Q: How does a binder fit a surface that mixes acidic, basic and greasy side chains? The target is ribosomal protein S18-alanine N-acetyltransferase from Phyllobacteriaceae: MGGTRPGFNIDDAAPQDLPTCGDIHRESFAQAWEDGTLATMLKTKGTVALVARAHKPAGHPVRGFLMYRIAGPEAEILTIATARKARRHGVGRMLLEEMIRRCLGDRLQEIFLEVDSGNEAAIRLYRSLGFAKVGEREGYYRHGGNEPAESTKTGNALIMRLDLTD

The starting minibinder has 76 residues: GREERIRAFLERYVNEDDPDDYLEQASDFVHRISREEPDNYDVLEEQMLALARRVGVSEKNIDVIRFVFKVKAAGI

Folding the sequences together gives this model.
């Protein structure tokens, strides 16, 4: 099994985990991936999905997941999400630490991610693991093509990088 | 620039008929190009799809390009 921490194990996602991962994604993002997106991405060469399974209750439910893709010497995080009821238990950190361990073992050179510049908690987590800002995507996040006049703020995404080489 | 690199990718793979292989290649390319000249994903997608149609990329692979951008935009 991947890294074990009090309360959770980190494992590779199994196909039966994907509906729960979809539910967690919908809790976490205003524009969620459609049904089937996770399965399609998992079939893509180089894509890995990790899940955090709670020790309790029996049945060991999935409380978070991380999906990343290896492309040459680097990996990109496609998404990471944790269930609201598991937020204060460090699940996001455990998922990232296991990904980092695997990428080091695979001798990858770097990990990239993008994060909404207003997501201060995620940014703090990423910085605590050694990610640093290397760019910024100007503009906005708009999902589903909604009318701009009614709803959607636009904001920048930070592009962050973890250097795995020392 | 960016337009020329997008055109080169699209021309290189214009005859790719396996959508799973195309998904792999488009995912790698979009990952790289979106970092080099960051832009709103809707703008980049619009540019790439317009060029894909001019180059003659199949409708199946145009749908693959749309899927790649959907994943990028919704997964943040």
């Amino acid at each position: 099994m991947g890294g074990t921490r009090p309360g959770f194990n980190i494992d590779d996602a199994a196909p039966q985990d994907l509906p729960t991962c979809g539910d967690i994604h919908r809790e976490s993002f205003a524009q969620a991936w459609e049904d089937g997106t996770l399965a399609t991405m998992l079939k893509t060469k180089g894509t890995v999905a990790l899940v955090a399974r709670a020790h309790k209750p029996a049945g060991h439910p999935v409380r978070g997941f991380l999906m990343y893709r290896i492309a040459g010497p680097e990996a990109e995080i496609l998404t990471i999400a944790t269930a609201r009821k598991a937020r204060r238990h460090g699940v996001g950190r455990m998922l990232l630490e296991e990904m980092i361990r695997r990428c080091l073992g695979d001798r990858l050179q770097e990990i990239f991610l993008e994060v909404d510049s207003g997501n201060e908690a995620a940014i703090r987590l990423y910085r605590s693991l050694g990610f640093a800002k290397v760019g910024e995507r100007e503009g906005y996040y708009r999902h589903g093509g909604n009318e701009p006049a009614e709803s959607t703020k636009t904001g920048n995404a930070l592009i962050m990088r973890l250097d795995l080489t020392d | 620039g960016r337009e020329e690199r997008i055109r080169a990718f699209l021309e290189r793979y214009v005859n790719e008929d396996d959508p799973d292989d195309y998904l792999e290649q488009a995912s790698d390319f979009v990952h790289r190009i979106s970092r080099e000249e960051p832009d709103n994903y809707d703008v980049l997608e619009e540019q790439m799809l317009a060029l894909a149609r001019r180059v003659g990329v199949s409708e199946k692979n145009i749908d693959v390009i749309r899927f790649v951008f959907k994943v990028k935009a919704a997964g943040i």

A: Charge and shape both need matching. Every structure and outcome here is a computational judgment, not a measurement. Replacements are in the binder, their contact partners are in the target, and the best design so far is the reference.

Q: What do glutamine in place of Ala74 and proline in place of Gly75 do to affinity?

A: They are predicted to raise it, and both are kept. The old residues only grazed the target. Gln74 hydrogen-bonds to His25 and the Gln31 backbone and touches Phe29, while Pro75 rests against Val115 and Asp116. Proline may also steady the loop, but the credit can't be divided.

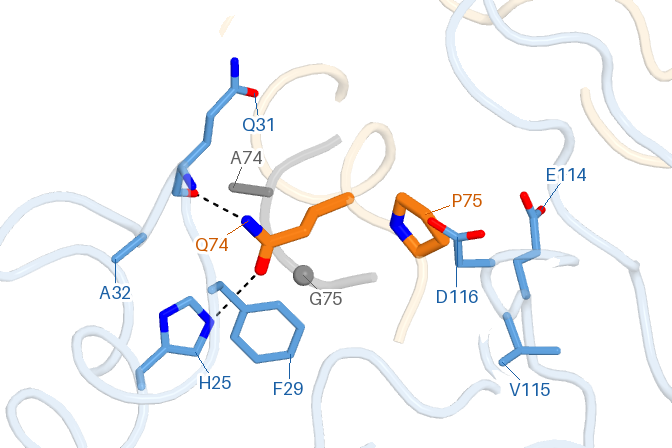
Gln74 and Pro75 near target His25, Phe29 and Val115, with old side chains gray, new ones orange and the target blue. These views use one predicted model apiece and draw its polar contacts as dashes; some don't hold up in repeat predictions, and the text doesn't count them.

Q: How would you rank threonine in place of Ser34, tryptophan in place of Asn40 and alanine in place of Gln74?

A: Far below the reference in predicted binding. All three positions lose hydrogen bonds: 34 to Arg137, 40 to the Glu138 backbone, and 74 to His25 and Gln31.

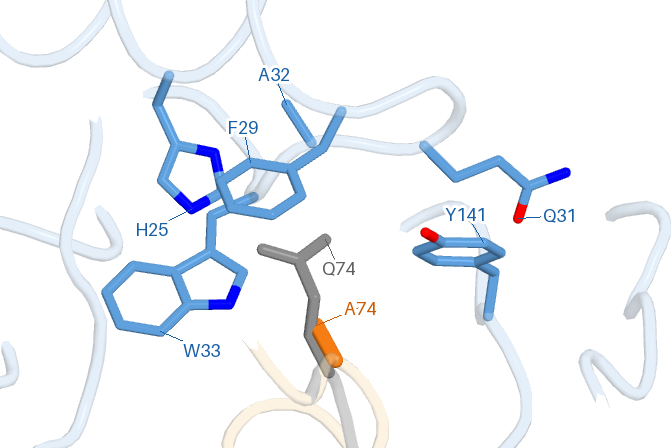
Alanine in place of Gln74, near target His25 and Gln31.

Q: Should I worry about leucine in place of Asp20?

A: No, it is expected to enhance binding, and it carries forward. Aspartate had no steady contact from helix 2. Leucine lies against Lys43 and Thr44, probably covering their nonpolar carbons.

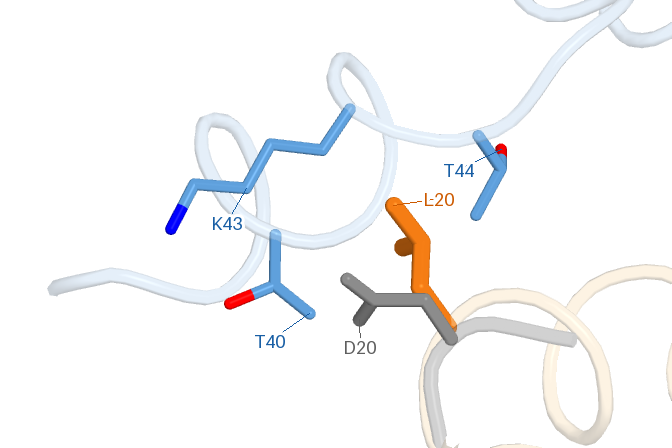
Leucine in place of Asp20, near target Lys43 and Thr44.

Q: Is serine in place of Ala73 predicted to be an improvement?

A: No, roughly equal, so alanine stays. Either loop residue merely brushes Tyr140, and the hydroxyl finds no target partner.

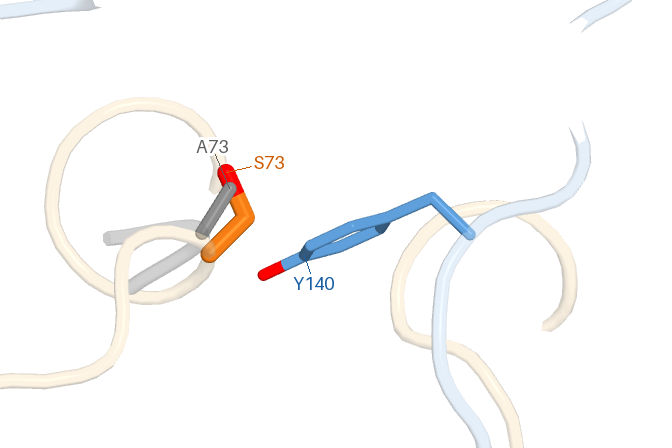
Serine in place of Ala73, near target Tyr140.

Q: Tell me what phenylalanine in place of His31 does to affinity.

A: Predicted affinity is about unchanged, and the reference stands. This helix 2 position gives up hydrogen bonds to Glu74 and Glu76 but still leans on Glu76, suggesting those bonds are dispensable.

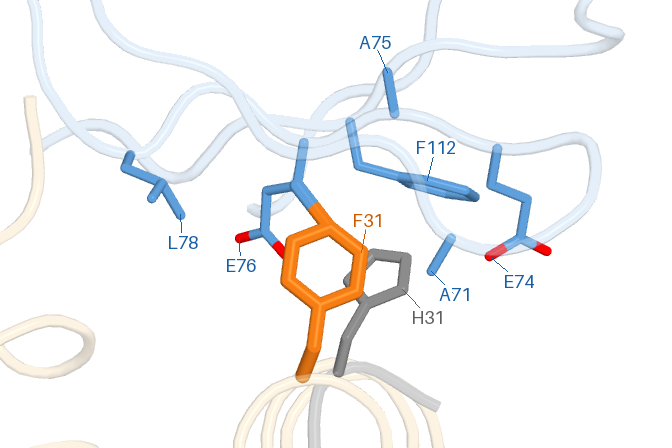
Phenylalanine in place of His31, near target Glu74 and Glu76.

Q: Where do alanine in place of Glu24, valine in place of Asp39 and valine in place of Ile76 rank together?

A: Below the reference, as modelled. Position 24 loses Thr44 and Lys45, and 39 loses its backbone hydrogen bond to Arg137. The shorter terminal residue no longer reaches Ile77 or Ile80. Any of these could matter.

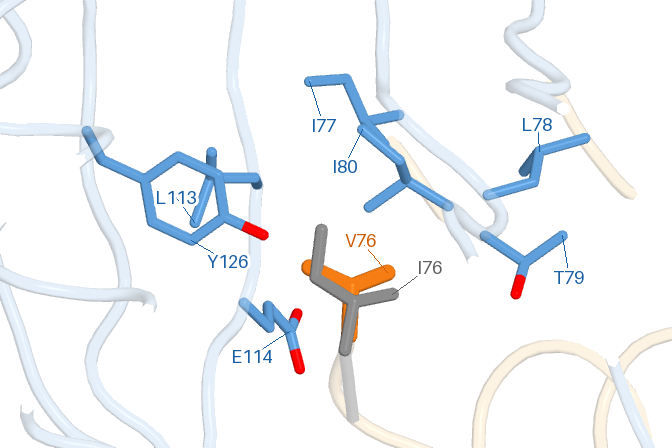
Valine in place of Ile76, near target Ile77, Thr79 and Ile80.

Q: Might arginine in place of Tyr41, glutamate in place of Asp42 and leucine in place of Ala73 wreck binding?

A: Yes, it is predicted to worsen greatly. Tyr41, on helix 3, hydrogen-bonds to both Glu114 and Arg137. Arginine pairs with Glu76 and Glu114 but brings positive charge beside Arg137, a possible penalty. Glu42 meets Tyr141, and Leu73 makes no lasting contact.

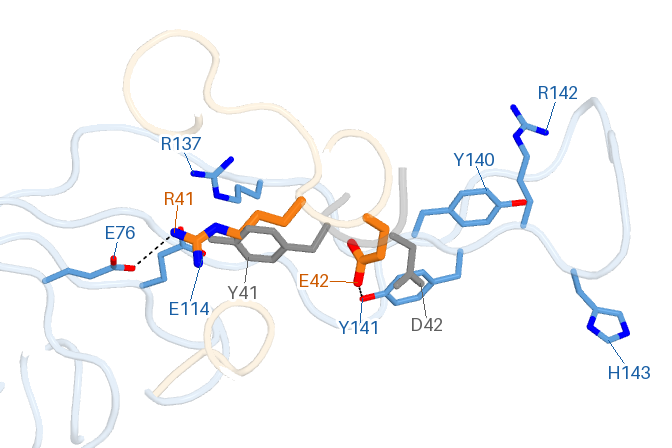
Arg41 and Glu42 replacements near target Glu114, Arg137 and Tyr141.

Q: Would leucine in place of Asn40 with glutamate in place of Phe67 improve on the reference?

A: No, the prediction is a large step backward. Asn40 hydrogen-bonded to the Gly139 backbone, and Phe67, on helix 4, covered Thr37, Thr40 and Met41. Burying a charge there may be costly, but the variant can't be placed reliably, so its contacts are unknown.

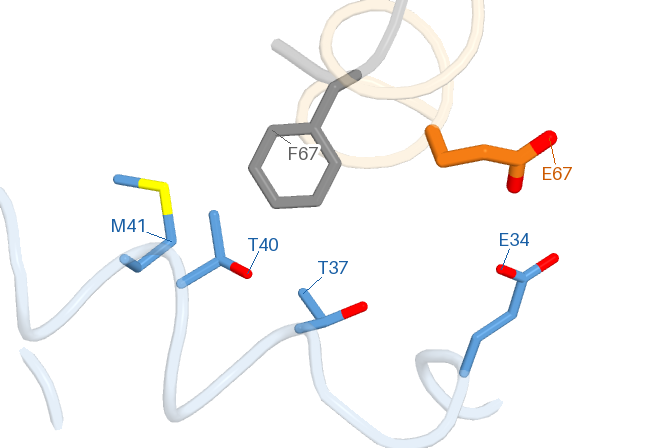
Glutamate in place of Phe67, overlaid on the earlier pose near target Thr37 and Met41.

Q: What happens to affinity with isoleucine in place of Arg35, tryptophan in place of Asp42 and tyrosine in place of Ile76?

A: It is computed to fall. Position 35 loses its salt bridge to Glu74, although binder Arg32 gains one. Trp42 touches Arg142. Tyr76 leaves Leu113, Tyr126 and the backbone bond with Glu114, perhaps because the ring is too bulky for that pocket.

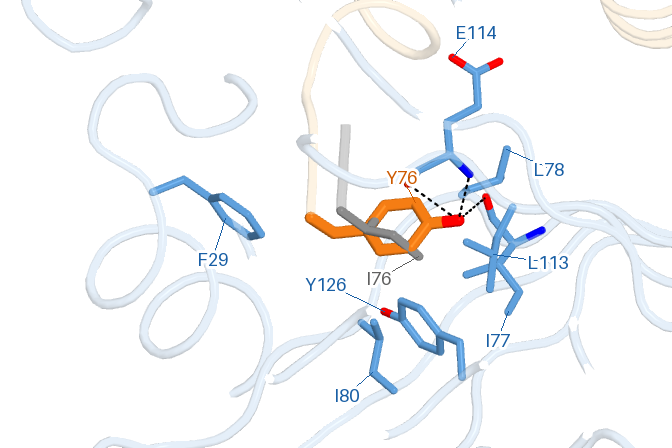
Tyrosine in place of Ile76, near target Phe29, Ile77 and Leu113.

Q: How about ranking lysine in place of Leu23, leucine in place of Asp28 and tryptophan in place of Phe67?

A: That variant is predicted far below the reference. The binder shifts, position 23 trades Met41 and Thr44 for Thr40, and 28 loses its salt bridge to Arg69. Trp67 keeps phenylalanine's partners.

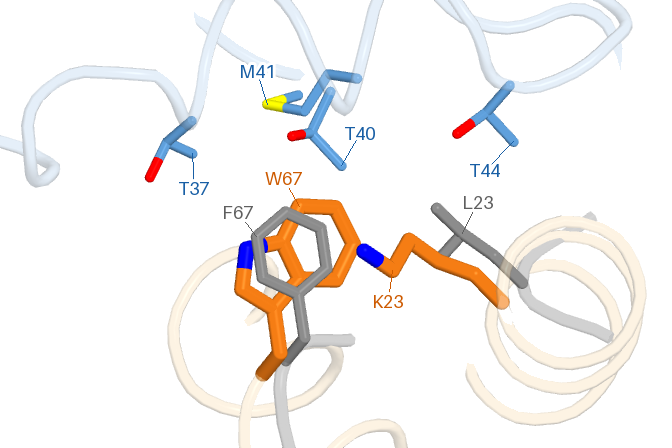
Trp67 and Lys23 replacements near target Thr40, Met41 and Thr44.

Q: Should phenylalanine in place of Leu20 and aspartate in place of Tyr41 concern me?

A: Yes, expected binding is much worse. Phe20 keeps Lys43 but loses Thr44. Asp41 pairs with Arg137 but sits near the like-charged Glu114, mirroring arginine's problem. Neutral tyrosine seems better able to serve both neighbors.

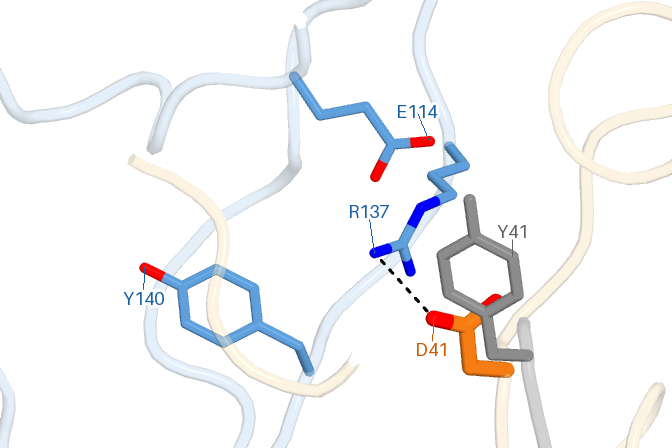
Aspartate in place of Tyr41, near target Glu114 and Arg137.

Q: Is a round with tryptophan in place of Glu24 and tyrosine in place of Gln74 an improvement?

A: No, it is a major predicted setback. Trp24 gains Ala71 but loses Thr44 and a backbone hydrogen bond to Arg69. Tyr74 stays against Gln31 and adds hydrogen bonds to it and His143. These mixed changes don't explain so large a drop.

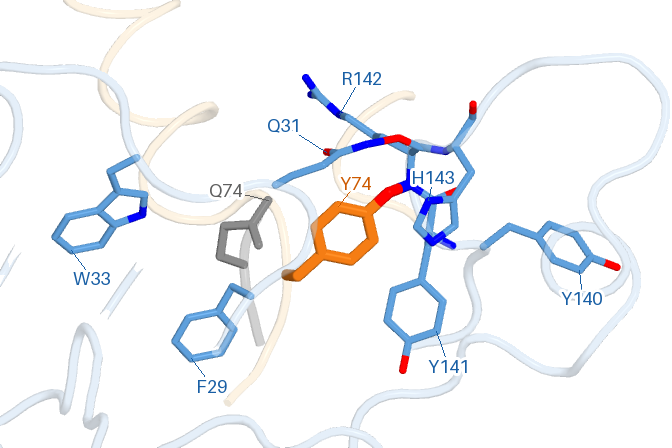
Tyrosine in place of Gln74, near target Gln31 and His143.

Q: What does valine in place of Leu23 do to affinity?

A: It lowers predicted affinity sharply. Leucine reaches from helix 2 to Met41 and Thr44, whereas valine, one carbon shorter, reaches only Thr44. Reach probably matters, and valine is also less suited to helices.

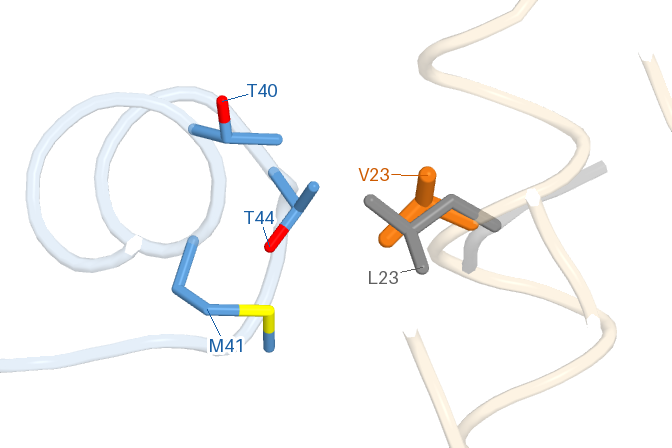
Valine in place of Leu23, near target Met41 and Thr44.

Q: Where would you put phenylalanine in place of His31, proline in place of Asn40 and valine in place of Ile76?

A: Above the reference in predicted binding, so all three are kept. Phe31 exchanges hydrogen bonds for packing across Ala71, Glu74, Glu76 and Phe112. Pro40 loses the bond to Gly139, while Val76 gives up Ile80 and Tyr126 but stays in its pocket. Binder Tyr41, Glu45 and Ala73 gain contacts with Tyr141, possibly because proline reshapes the loop before helix 3. Phe31 alone was neutral, and neither other replacement is isolated.

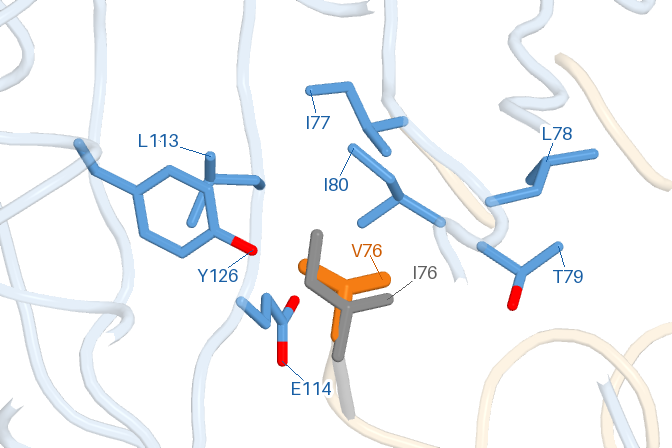
Valine in place of Ile76, near target Ile77, Thr79 and Leu113.

Q: Could tyrosine in place of Glu37, valine in place of Asp39 and serine in place of Ala73 spoil binding?

A: No, they seem to leave modelled binding alone, and none is adopted. Position 37 still skims Arg137, and 39 holds it through the backbone, which valine can also do. Position 73 loses Tyr141 without evident net cost.

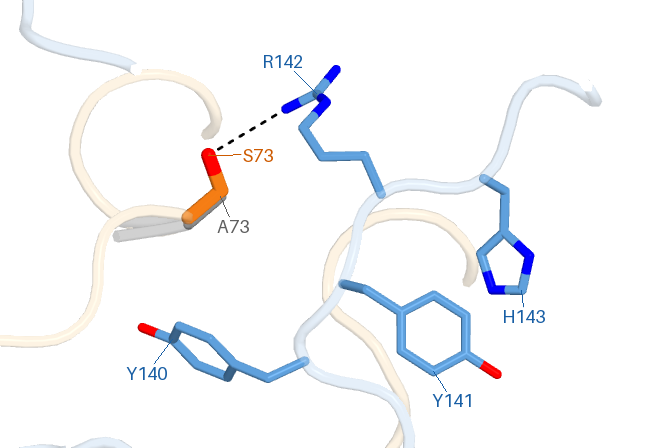
Serine in place of Ala73, near target Tyr140 and Tyr141.

Q: Are arginine in place of Pro38 and isoleucine in place of Asp42 predicted to help?

A: No, they are a long step backward. Pro38 rested against Arg137, where arginine probably brings repulsion and a looser loop. Position 42 touches Tyr141 either way.

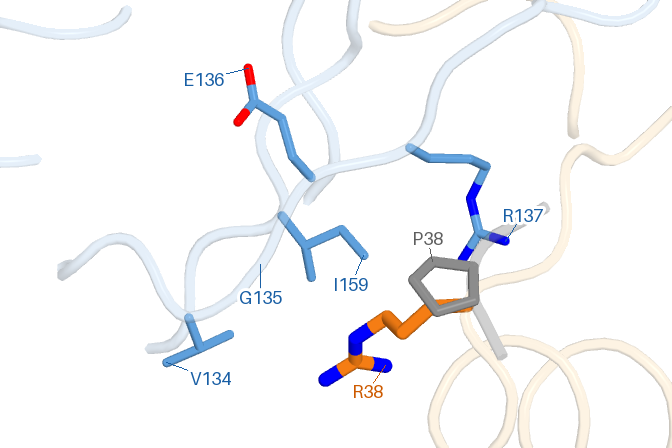
Arginine in place of Pro38, near target Arg137 and Ile159.

Q: How does affinity respond to lysine in place of Phe31 and tryptophan in place of Phe67?

A: It is predicted to fall steeply. Lys31 forms a salt bridge with Glu74 but loses Ala71 and Phe112. Trp67 keeps its partners, yet binder Leu23 loses Met41, so crowding is possible. Neither replacement can be singled out.

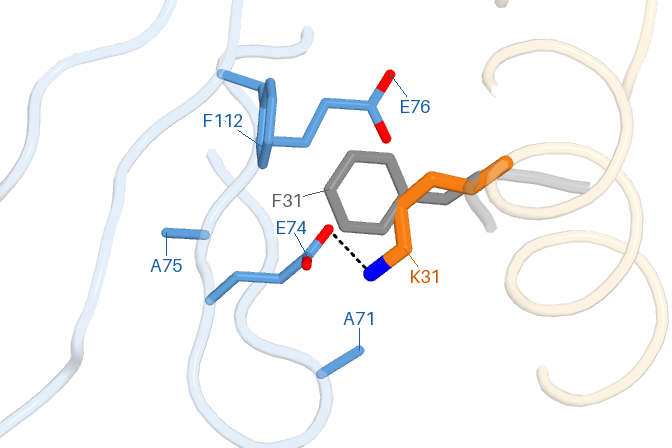
Lysine in place of Phe31, near target Glu74 and Phe112.

Q: Which design comes out best?

A: The one carrying Leu20, Phe31, Pro40, Gln74, Pro75 and Val76. It has a confidently modelled interface and is predicted to bind far better than the start: GREERIRAFLERYVNEDDPLDYLEQASDFVFRISREEPDPYDVLEEQMLALARRVGVSEKNIDVIRFVFKVKAQPV

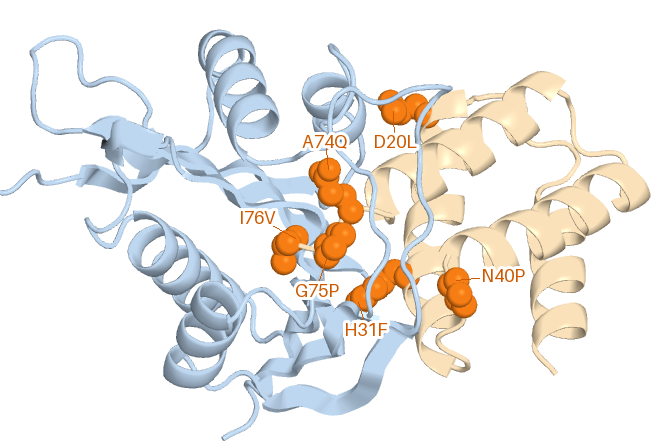
The final complex, with the target pale blue, the binder pale orange and changed side chains as orange spheres.

Q: So what does this target want from a binder?

A: The predictions favor nonpolar cover around target Met41 and Thr44, from binder Leu20, Leu23 and Phe67. Single replacements support the two leucines, while most other evidence comes from combinations. The favored design has a ring at 31, Asp28 and Arg35 opposite complementary charges, and neutral Tyr41 between target Glu114 and Arg137. Its tail offers a hydrogen-bonding glutamine at 74, proline at 75 and a compact aliphatic residue at 76.

The predictions discourage shortening Leu23, placing charges at 23, 31, 38, 41 or 67, and enlarging 67 or 76. A new salt bridge appears to be a poor bargain when it costs packing or sits beside a like charge.